The target is a bacterial UBC core domain-containing protein.

Target sequence: MPFFDTPRVRRLKADAEAMKVLKENSTILEYQAHGDPPERYLITLKGKGLLRKTEADPVEVAEVHRVEIRLGIDYPRSRPDLQWLTSIYHPNISAVGAVCLGGYSTNWVPSLGLAELCEMLWDMVRYENYDPKSAYNYSAGRWSETQTQYDFPLDRRNLRDRMTKTVGDNIIRFDSAKAGPAPASPAPARAPLREAPPIVKPPEEDILIIDDNTTPPPRPSGPAFRPPPRPRSADDDILIIE

Starting minibinder sequence: DLSDLKYDPPIDEAILGNIKRYVDATGDEEAKALYEDALAAYNAGDAVAFYEAKDRFWDLQKSR

Here is the predicted structure of the unmutated complex.
């Protein structure tokens, strides 16, 4: 009876366990999973985010947010694929549900766990983590820089809100997200404090790096986590996508 | 705790809305056909057909 897991299967199982722990420690997150071990997740985040039906409509609070995550066949070497399912008004999530993960869109780090990804998504929903200068939705980007209707973040709970302290750990990096609000942040366009490493992959052209040693199933190139086509102009609301 | 790990395919209006926003934004005729399939499955309560249409939509988006 074979009784060992491939590296991919071990990672998928570790992610599934981390998600169980996350769910137990959150009043915000629910999820459904598919596969054994799971490779596809439907995430629900319950808390304050924003939506806007059209540019003529007011920005409104939305309390339920859903996103699908697919862990492709080359995961964890390839990044997860995400599709935002509910309407959301956020600079870094396009009107058609494409999600910008900041530096992870260009410099995927295989050690980033699925539960940590969900924490990042929650911070996006609640406007703790957003960047108007890298907009996938330019309307939301411009709006976020000048609006006075909301205090960001919209929801002060961290995703692991049943673990409100980390005094046992000598390293507290949850930073100012739990501090008081930033009431006068007309430019909360501070880049997410998540430093994306400035990865410079100078093209080592003519080098075919074909790793056939540890990574199993050779598949046609995994799903590319490429940025969506740049929105033409969020100001125009003309839905012309190339 | 298998109930948390199994794909339980609820027919979810959020998925349907996501497909429609894509169709409205792009005018993609193949995506429109998938939307109509998903909508018909949604109205019929046919979770299998609904999730088949959703998966084909996901693959379509990735190919664009």
């Amino acid at each position: 009876m074979p009784f060992f897991d491939t590296p991919r299967v071990r990672r998928l199982k570790a992610d599934a366990e981390a998600m169980k722990v996350l769910k137990e420690n959150s009043t915000i997150l629910e999820y459904q999973a598919h596969g054994d071990p799971p490779e596809r997740y439907l995430i629900t985040l319950k808390g304050k985010g924003l939506l806007r039906k059209t540019e003529a409509d007011p920005v409104e609070v939305a309390e339920v947010h859903r996103v699908e995550i697919r862990l492709g066949i080359d995961y964890p070497r390839s990044r997860p694929d995400l599709q935002w399912l509910t309407s959301i008004y956020h600079p870094n999530i396009s009107a058609v549900g494409a999600v910008c993960l900041g530096g992870y869109s260009t410099n995927w780090v295989p050690s980033l766990g699925l539960a940590e990804l969900c924490e990042m998504l929650w911070d996006m929903v609640r406007y703790e983590n957003y960047d108007p200068k890298s907009a996938y939705n330019y309307s939301a980007g411009r709006w976020s820089e000048t609006q006075t209707q909301y205090d960001f973040p919209l929801d002060r709970r961290n995703l692991r809100d049943r673990m409100t302290k980390t005094v046992g750990d000598n390293i507290i990096r949850f930073d100012s997200a739990k501090a008081g609000p930033a009431p006068a942040s007309p430019a909360p366009a501070r880049a997410p404090l998540r430093e994306a490493p400035p990865i410079v992959k100078p093209p080592e052209e003519d080098i075919l790096i074909i790793d056939d040693n540890t990574t199993p199933p050779p598949r046609p190139s995994g799903p590319a986590f490429r940025p969506p086509p740049r929105p033409r102009s969020a100001d125009d609301d003309i839905l012309i996508i190339e | 705790d298998l109930s948390d790990l199994k794909y339980d395919p609820p027919i979810d209006e959020a998925i349907l809305g996501n497909i429609k926003r894509y169709v409205d934004a792009t005018g993609d005729e193949e995506a429109k056909a998938l939307y109509e399939d998903a909508l018909a499955a949604y109205n019929a309560g046919d979770a299998v057909a609904f999730y088949e249409a959703k998966d084909r939509f996901w693959d379509l988006q990735k190919s664009r």

Nothing here is measured in a lab: every structure and every outcome is a computed prediction.

Is the effect of D12I with W58R on affinity positive, negative, or null? In the starting binder, Asp12 in helix 1 forms a salt bridge with target Arg66, and Trp58 in helix 3 lies against target Glu68, Arg70, Asp81, Leu82 and Gln83.

Strongly positive, by prediction, and the variant becomes the template, the design on which further substitutions are made. The binder docks differently, with Ile12 grazing target Phe225. Its Arg58 rests against target Arg70, pairs with Asp81 and hydrogen-bonds to Gln83. A polar side chain may suit this charged patch, though either substitution could be responsible.

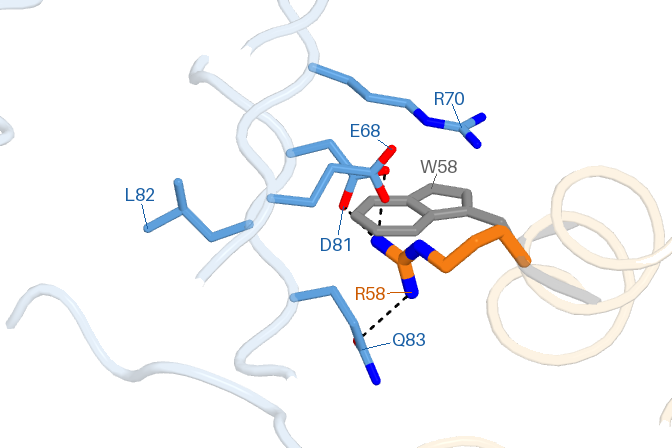
W58R near target Arg70, Asp81 and Gln83, with the old side chain gray and overlaid on the new pose, the new one orange and target residues blue. Dashes in these pictures mark polar contacts in a single prediction; the discussion ignores those that don't recur across predictions.

Does binding get worse or better with R56E and R58H? In binder helix 3, Arg56 has no lasting target contact, while Arg58 engages target Arg70, Asp81 and Gln83.

Better, the prediction says, and both are carried forward. In a shifted pose, binder His58 leans on target Arg70 and hydrogen-bonds to Asp81, while binder Glu56 finds no partner. The gain could reflect histidine's fit or the change in overall charge.

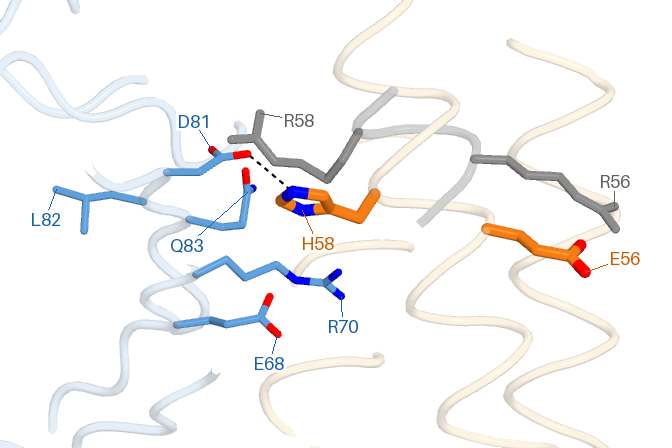
R58H and R56E, with target Arg70, Asp81 and Gln83.

Does E52R with H58R improve binding, or is it a liability? Binder Glu52, in helix 3, has no steady partner, and His58 meets target Arg70 and Asp81.

Neither; the pair is predicted to be neutral, so the template stays. Binder Arg52 remains unengaged, and Arg58 bonds to target Asp81 and Gln83, while binder Lys62 stops packing against that aspartate. Both histidine and arginine seem workable at position 58.

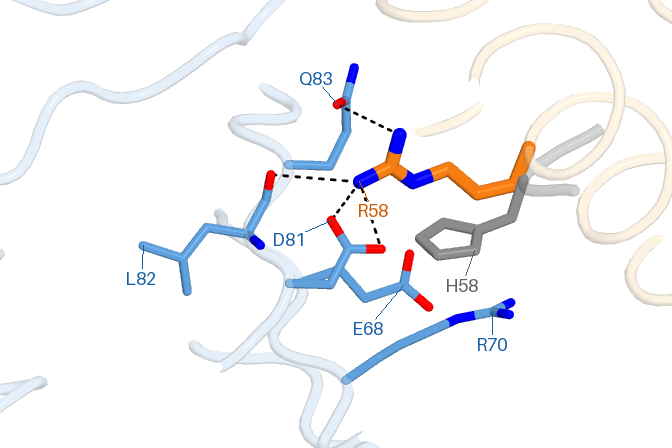
H58R beside target Arg70, Asp81 and Gln83.

Is Q61M worth pursuing for binding? Binder Gln61, late in helix 3, only brushes target Gln83 and Val96.

No, predicted binding is far worse, and Gln61 stays. The variant cannot be placed reliably on the target. The polar amide may matter, but such light contacts do not explain so large a loss.

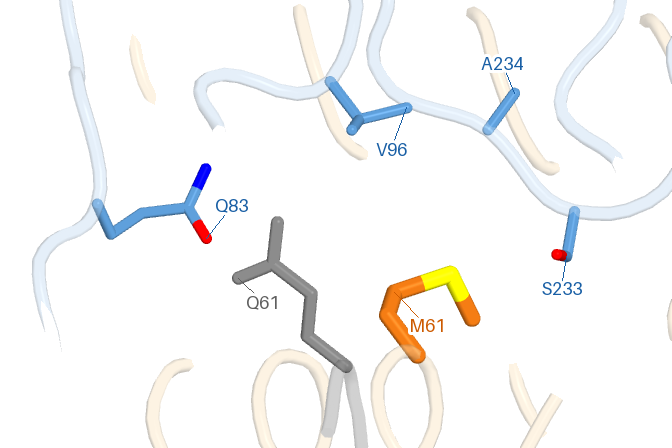
Q61M near target Gln83 and Val96.

How would binding shift if the binder took on Y22F? Its Tyr22, in helix 1, rests on target Val96.

It is not expected to shift appreciably, and the template keeps tyrosine. Binder Phe22 covers the same valine, suggesting that the contact does not need the hydroxyl.

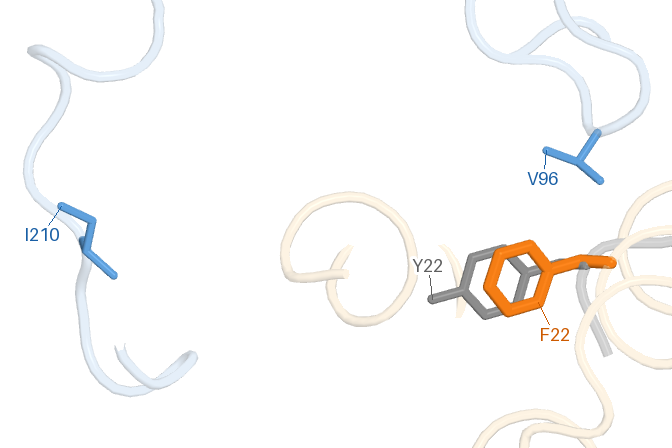
Y22F with target Val96 and Ile210.

Imagine a binder that differs from the template only by T26V, at a helix 1 threonine with no steady target contact. How would its affinity compare?

Its computed affinity is far lower, with no dependable pose, and Thr26 stays. Interface contacts offer no explanation. Valine trades a hydroxyl for a methyl, which might disturb the end of the binder's own helix.

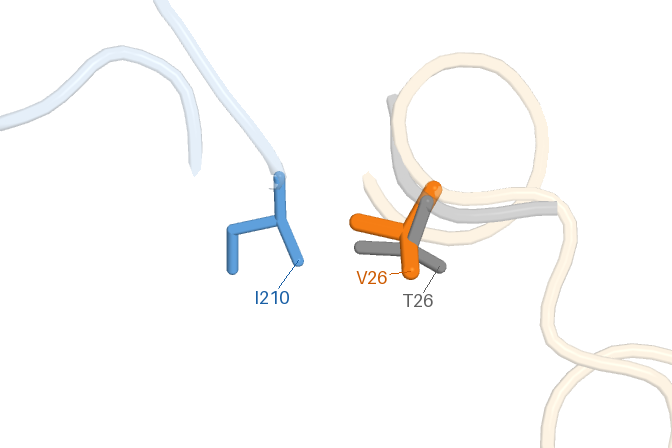
T26V overlaid on the template's pose, with target Ile210.

Is the effect of E52R with Q61M positive, negative, or null? In binder helix 3, Glu52 lacks a regular partner and Gln61 skims target Gln83 and Val96.

Strongly negative in the prediction, with no reliable placement, so neither is kept. Q61M does the same alone and is the likelier cause.

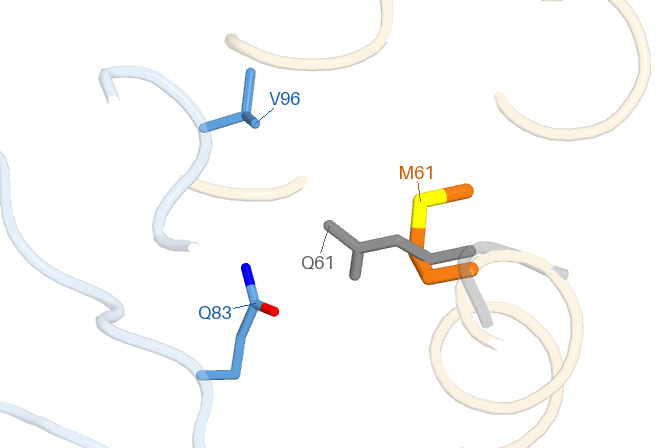
Q61M overlaid on the template's pose, near target Gln83 and Val96.

Does binding get worse or better with K20E and R21K? In binder helix 1, Lys20 holds no steady contact, while Arg21 hydrogen-bonds to the backbone of target Leu85.

Much worse, as modelled, and the template stands. Binder Glu20 gains a salt bridge to target Arg219, but binder Lys21 switches to the backbone of target Ala95, and binder Asn18 loses its hydrogen bond to target Gln83. Lysine may lack arginine's reach and bonding geometry, though this round does not isolate it.

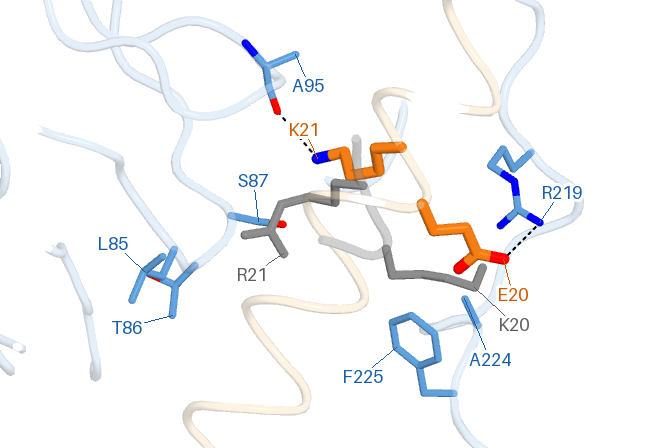
R21K and K20E, with target Leu85, Ala95 and Arg219.

Does K6E with R21V improve binding, or is it a liability? Lys6, in a binder loop, grazes target Gln32 and His34, and binder Arg21 bonds to target Leu85.

It is a severe predicted liability and is dropped. No trustworthy pose emerges. Valine's side chain cannot donate a hydrogen bond, a plausible cause, although K6E may contribute.

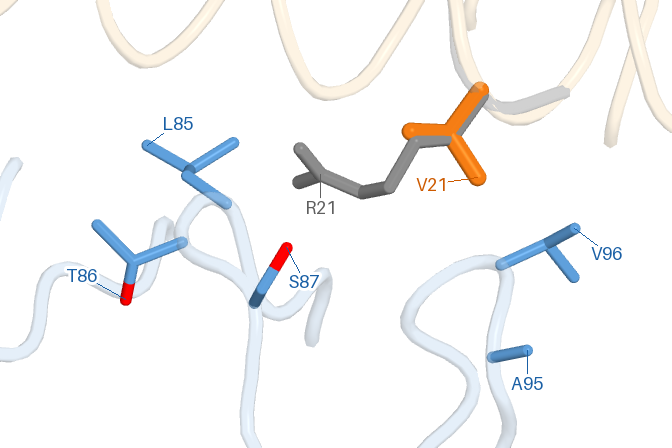
R21V overlaid on the template's pose, near target Leu85 and Ser87.

Is E13V worth pursuing for binding? Binder Glu13, in helix 1, has no persistent target contact.

Not for binding, which is predicted to be about unchanged, so Glu13 stays. The pose shifts and binder Val13 just reaches target Ile238, probably too lightly to matter.

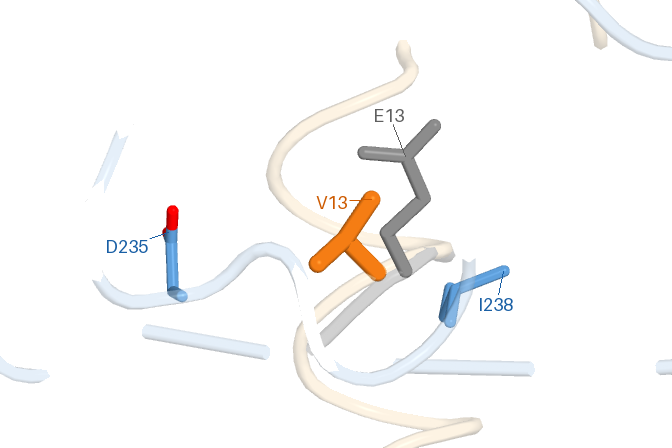
E13V in the new pose, with target Asp235 and Ile238.

How would binding shift if the binder took on R21I alone? This replaces the arginine that bonds to the backbone of target Leu85.

It is expected to weaken sharply, and Arg21 stays. The variant has no well-defined pose. With position 21 now isolated, the likely lesson is that a branched hydrocarbon cannot replace arginine's long hydrogen-bond donor.

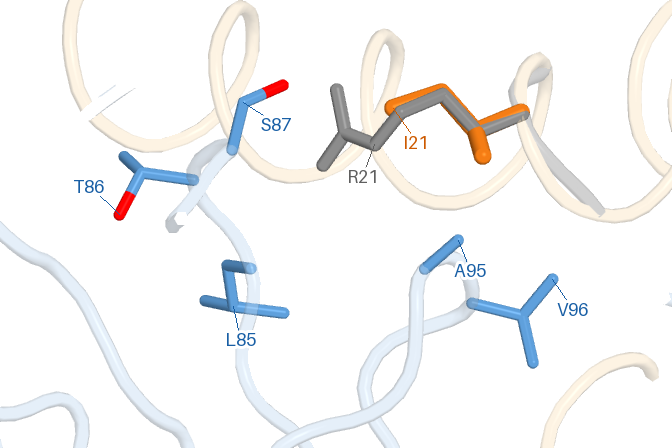
R21I overlaid on the template's pose, near target Leu85 and Ser87.

Imagine the template with only K54E changed. Binder Lys54, in helix 3, pairs with target Glu68 but sits near the target's positive Arg70. How would affinity compare?

Predicted affinity is higher, and this becomes the template. Binder Glu54 forms salt bridges with target Arg40 and Arg70, which apparently outweigh its closeness to the negative Glu68. As the pose adjusts, binder Asp4 also gains a hydrogen bond to the backbone of target Gly35.

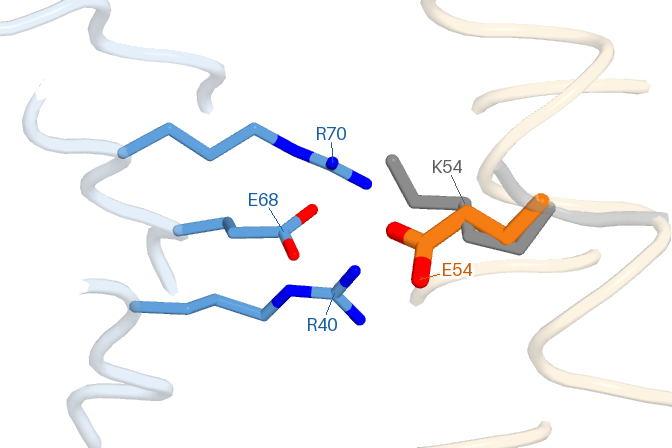
K54E in the new pose, among target Arg40, Glu68 and Arg70.

Is the effect of E36V with E54Y positive, negative, or null? Binder Glu36, in helix 2, has no steady partner, while Glu54 bridges target Arg40 and Arg70 close to Glu68.

Positive, by computation, and both enter the template. Binder Val36 stays unengaged, while Tyr54 lies against target Glu68 and hydrogen-bonds to it. Binder Asp4 gains a backbone hydrogen bond with target His34, and binder Arg21 settles against target Ser87. Neutral tyrosine may escape the repulsion that either charge meets here, though E36V could share the credit.

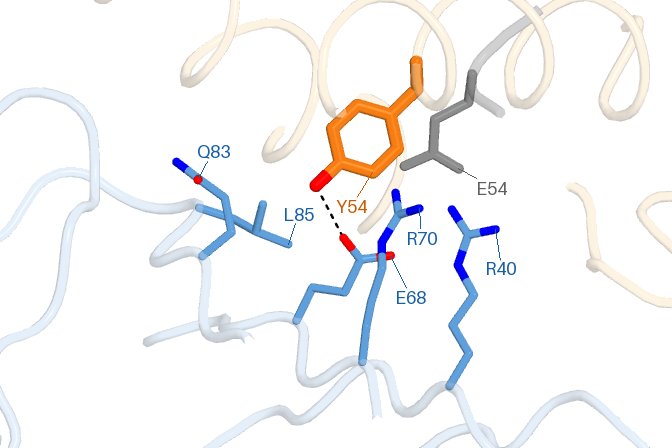
E54Y among target Arg40, Glu68 and Arg70.

Does binding get worse or better with K32F? Binder Lys32, in helix 2, makes no lasting target contact.

Worse, according to the prediction, so Lys32 stays. Binder Phe32 meets target Ile241 in a shifted pose, a contact that does not itself explain the loss.

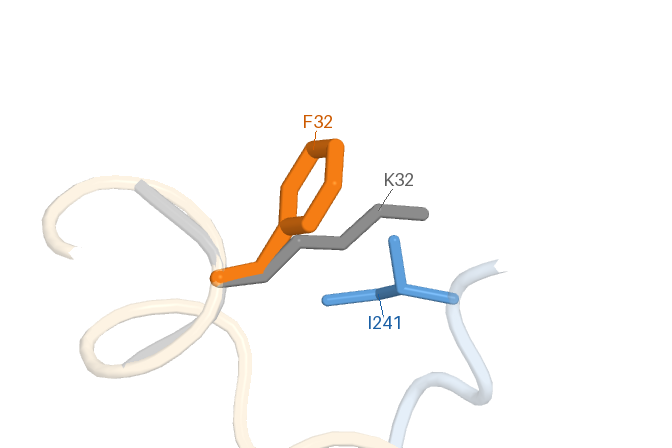
K32F in the new pose, with target Ile241.

Does P10W improve binding, or is it a liability? Binder Pro10, early in helix 1, lightly touches target Arg66.

It is a predicted liability and is not kept. Binder Trp10 presses against that arginine, but binder Asp4 loses its bond to target Gly35. The bulky ring may nudge the binder into a poorer position, despite some new contacts elsewhere.

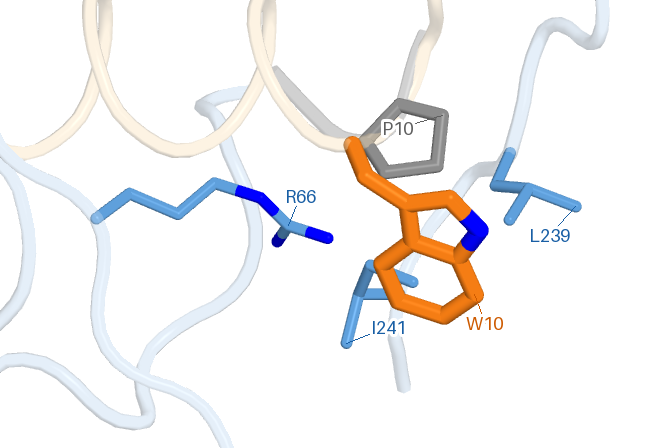
P10W in the new pose, with target Arg66, Leu239 and Ile241.

Is R21E with Y22L worth pursuing for binding? Binder Arg21 engages target Leu85 and Ser87, and binder Tyr22 covers target Val96.

No, modelled binding is far worse, and the template stands. Binder Leu22 still meets the valine, but Glu21 only grazes target Ser87 and Ala95. The lost backbone hydrogen bond is the likelier cause, in line with the other position 21 variants.

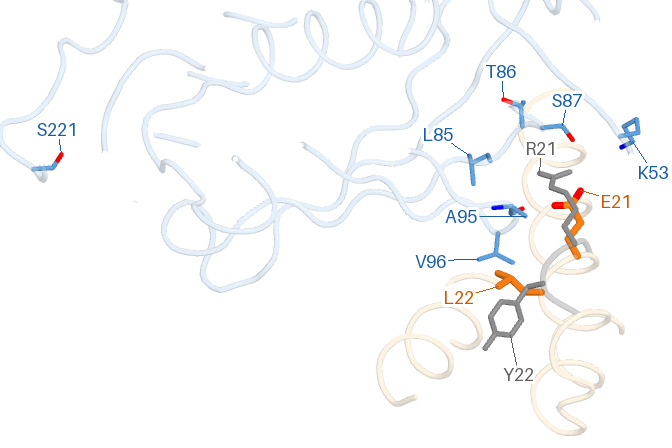
R21E and Y22L, with target Leu85, Ser87, Ala95 and Val96.

How would binding shift if the binder took on K20A and K62R? Its Lys20 has no steady partner, and its Lys62, in helix 3, forms a salt bridge with target Asp81.

It is predicted to stay about level, so neither is adopted. Binder Ala20 remains unengaged, while Arg62 keeps the salt bridge and adds a hydrogen bond to target Gln83. Positive charge may be what counts there.

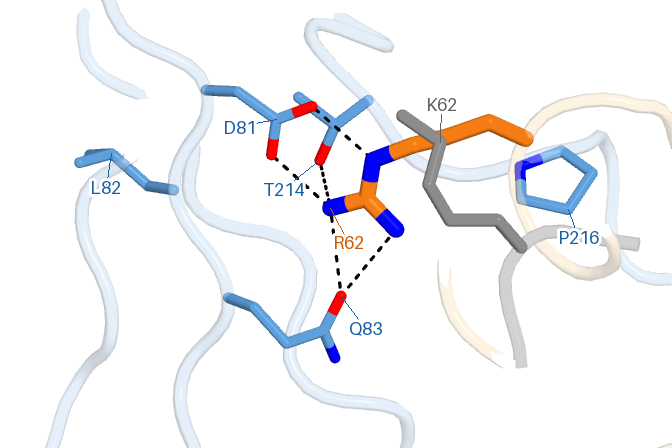
K62R beside target Asp81 and Gln83.

Imagine the template with I15W and T26W, both in helix 1. Binder Ile15 sits against target Leu85, and binder Thr26 now brushes target Phe225. How would affinity compare?

Computed affinity is far lower, and both are discarded. Binder Trp15 contacts target Leu42 and Leu85, and binder Trp26 reaches target Val96. However, binder Asp4 loses its bonds to target His34 and Gly35, and binder Ala14 leaves target Arg66. The added bulk may pry these contacts apart, and losing Thr26 may itself be costly, as with T26V.

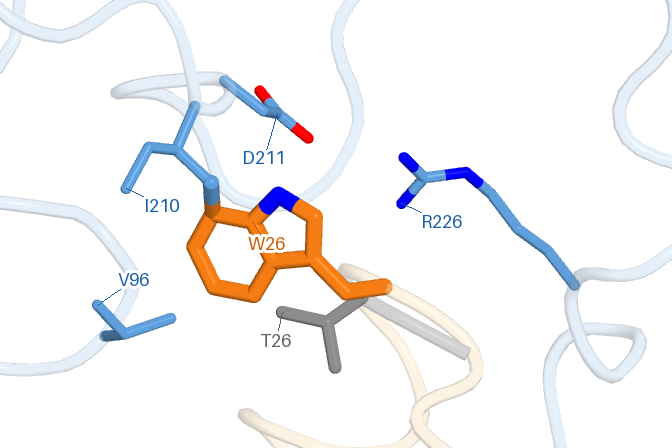
T26W in the new pose, with target Val96 and Ile210.

The best design overall carries D12I, E36V, K54Y, R56E and W58H, and is predicted to bind far better than the starting binder.

Final sequence: DLSDLKYDPPIIEAILGNIKRYVDATGDEEAKALYVDALAAYNAGDAVAFYEAYDEFHDLQKSR

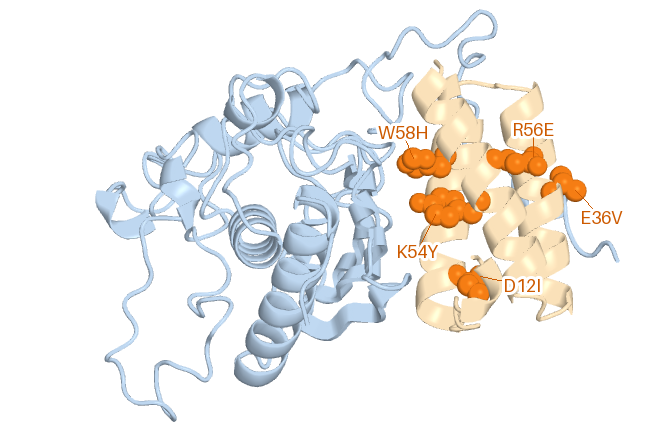
The final complex, with the target pale blue, the binder pale orange and side chains that differ from the start as orange spheres.

The predictions favor a binder whose helix 1 sets nonpolar Ile11, Ala14 and Ile15 against the surface around target Leu42 and Leu85, with tyrosine or phenylalanine at position 22 over target Val96. Binder Asn18 and Arg21 hydrogen-bond to the target's backbone, as does Asp4 in the preceding loop.

On helix 3, they favor polar side chains matched to mixed charges: neutral Tyr54 for target Glu68, acidic Asp55 for target Arg40 and Arg70, and histidine or arginine at 58 plus a positive residue at 62 for target Asp81. They disfavor replacing binder Arg21, putting hydrophobic residues in place of Thr26 or Gln61, and adding bulky aromatics at positions 10, 32 and possibly 15.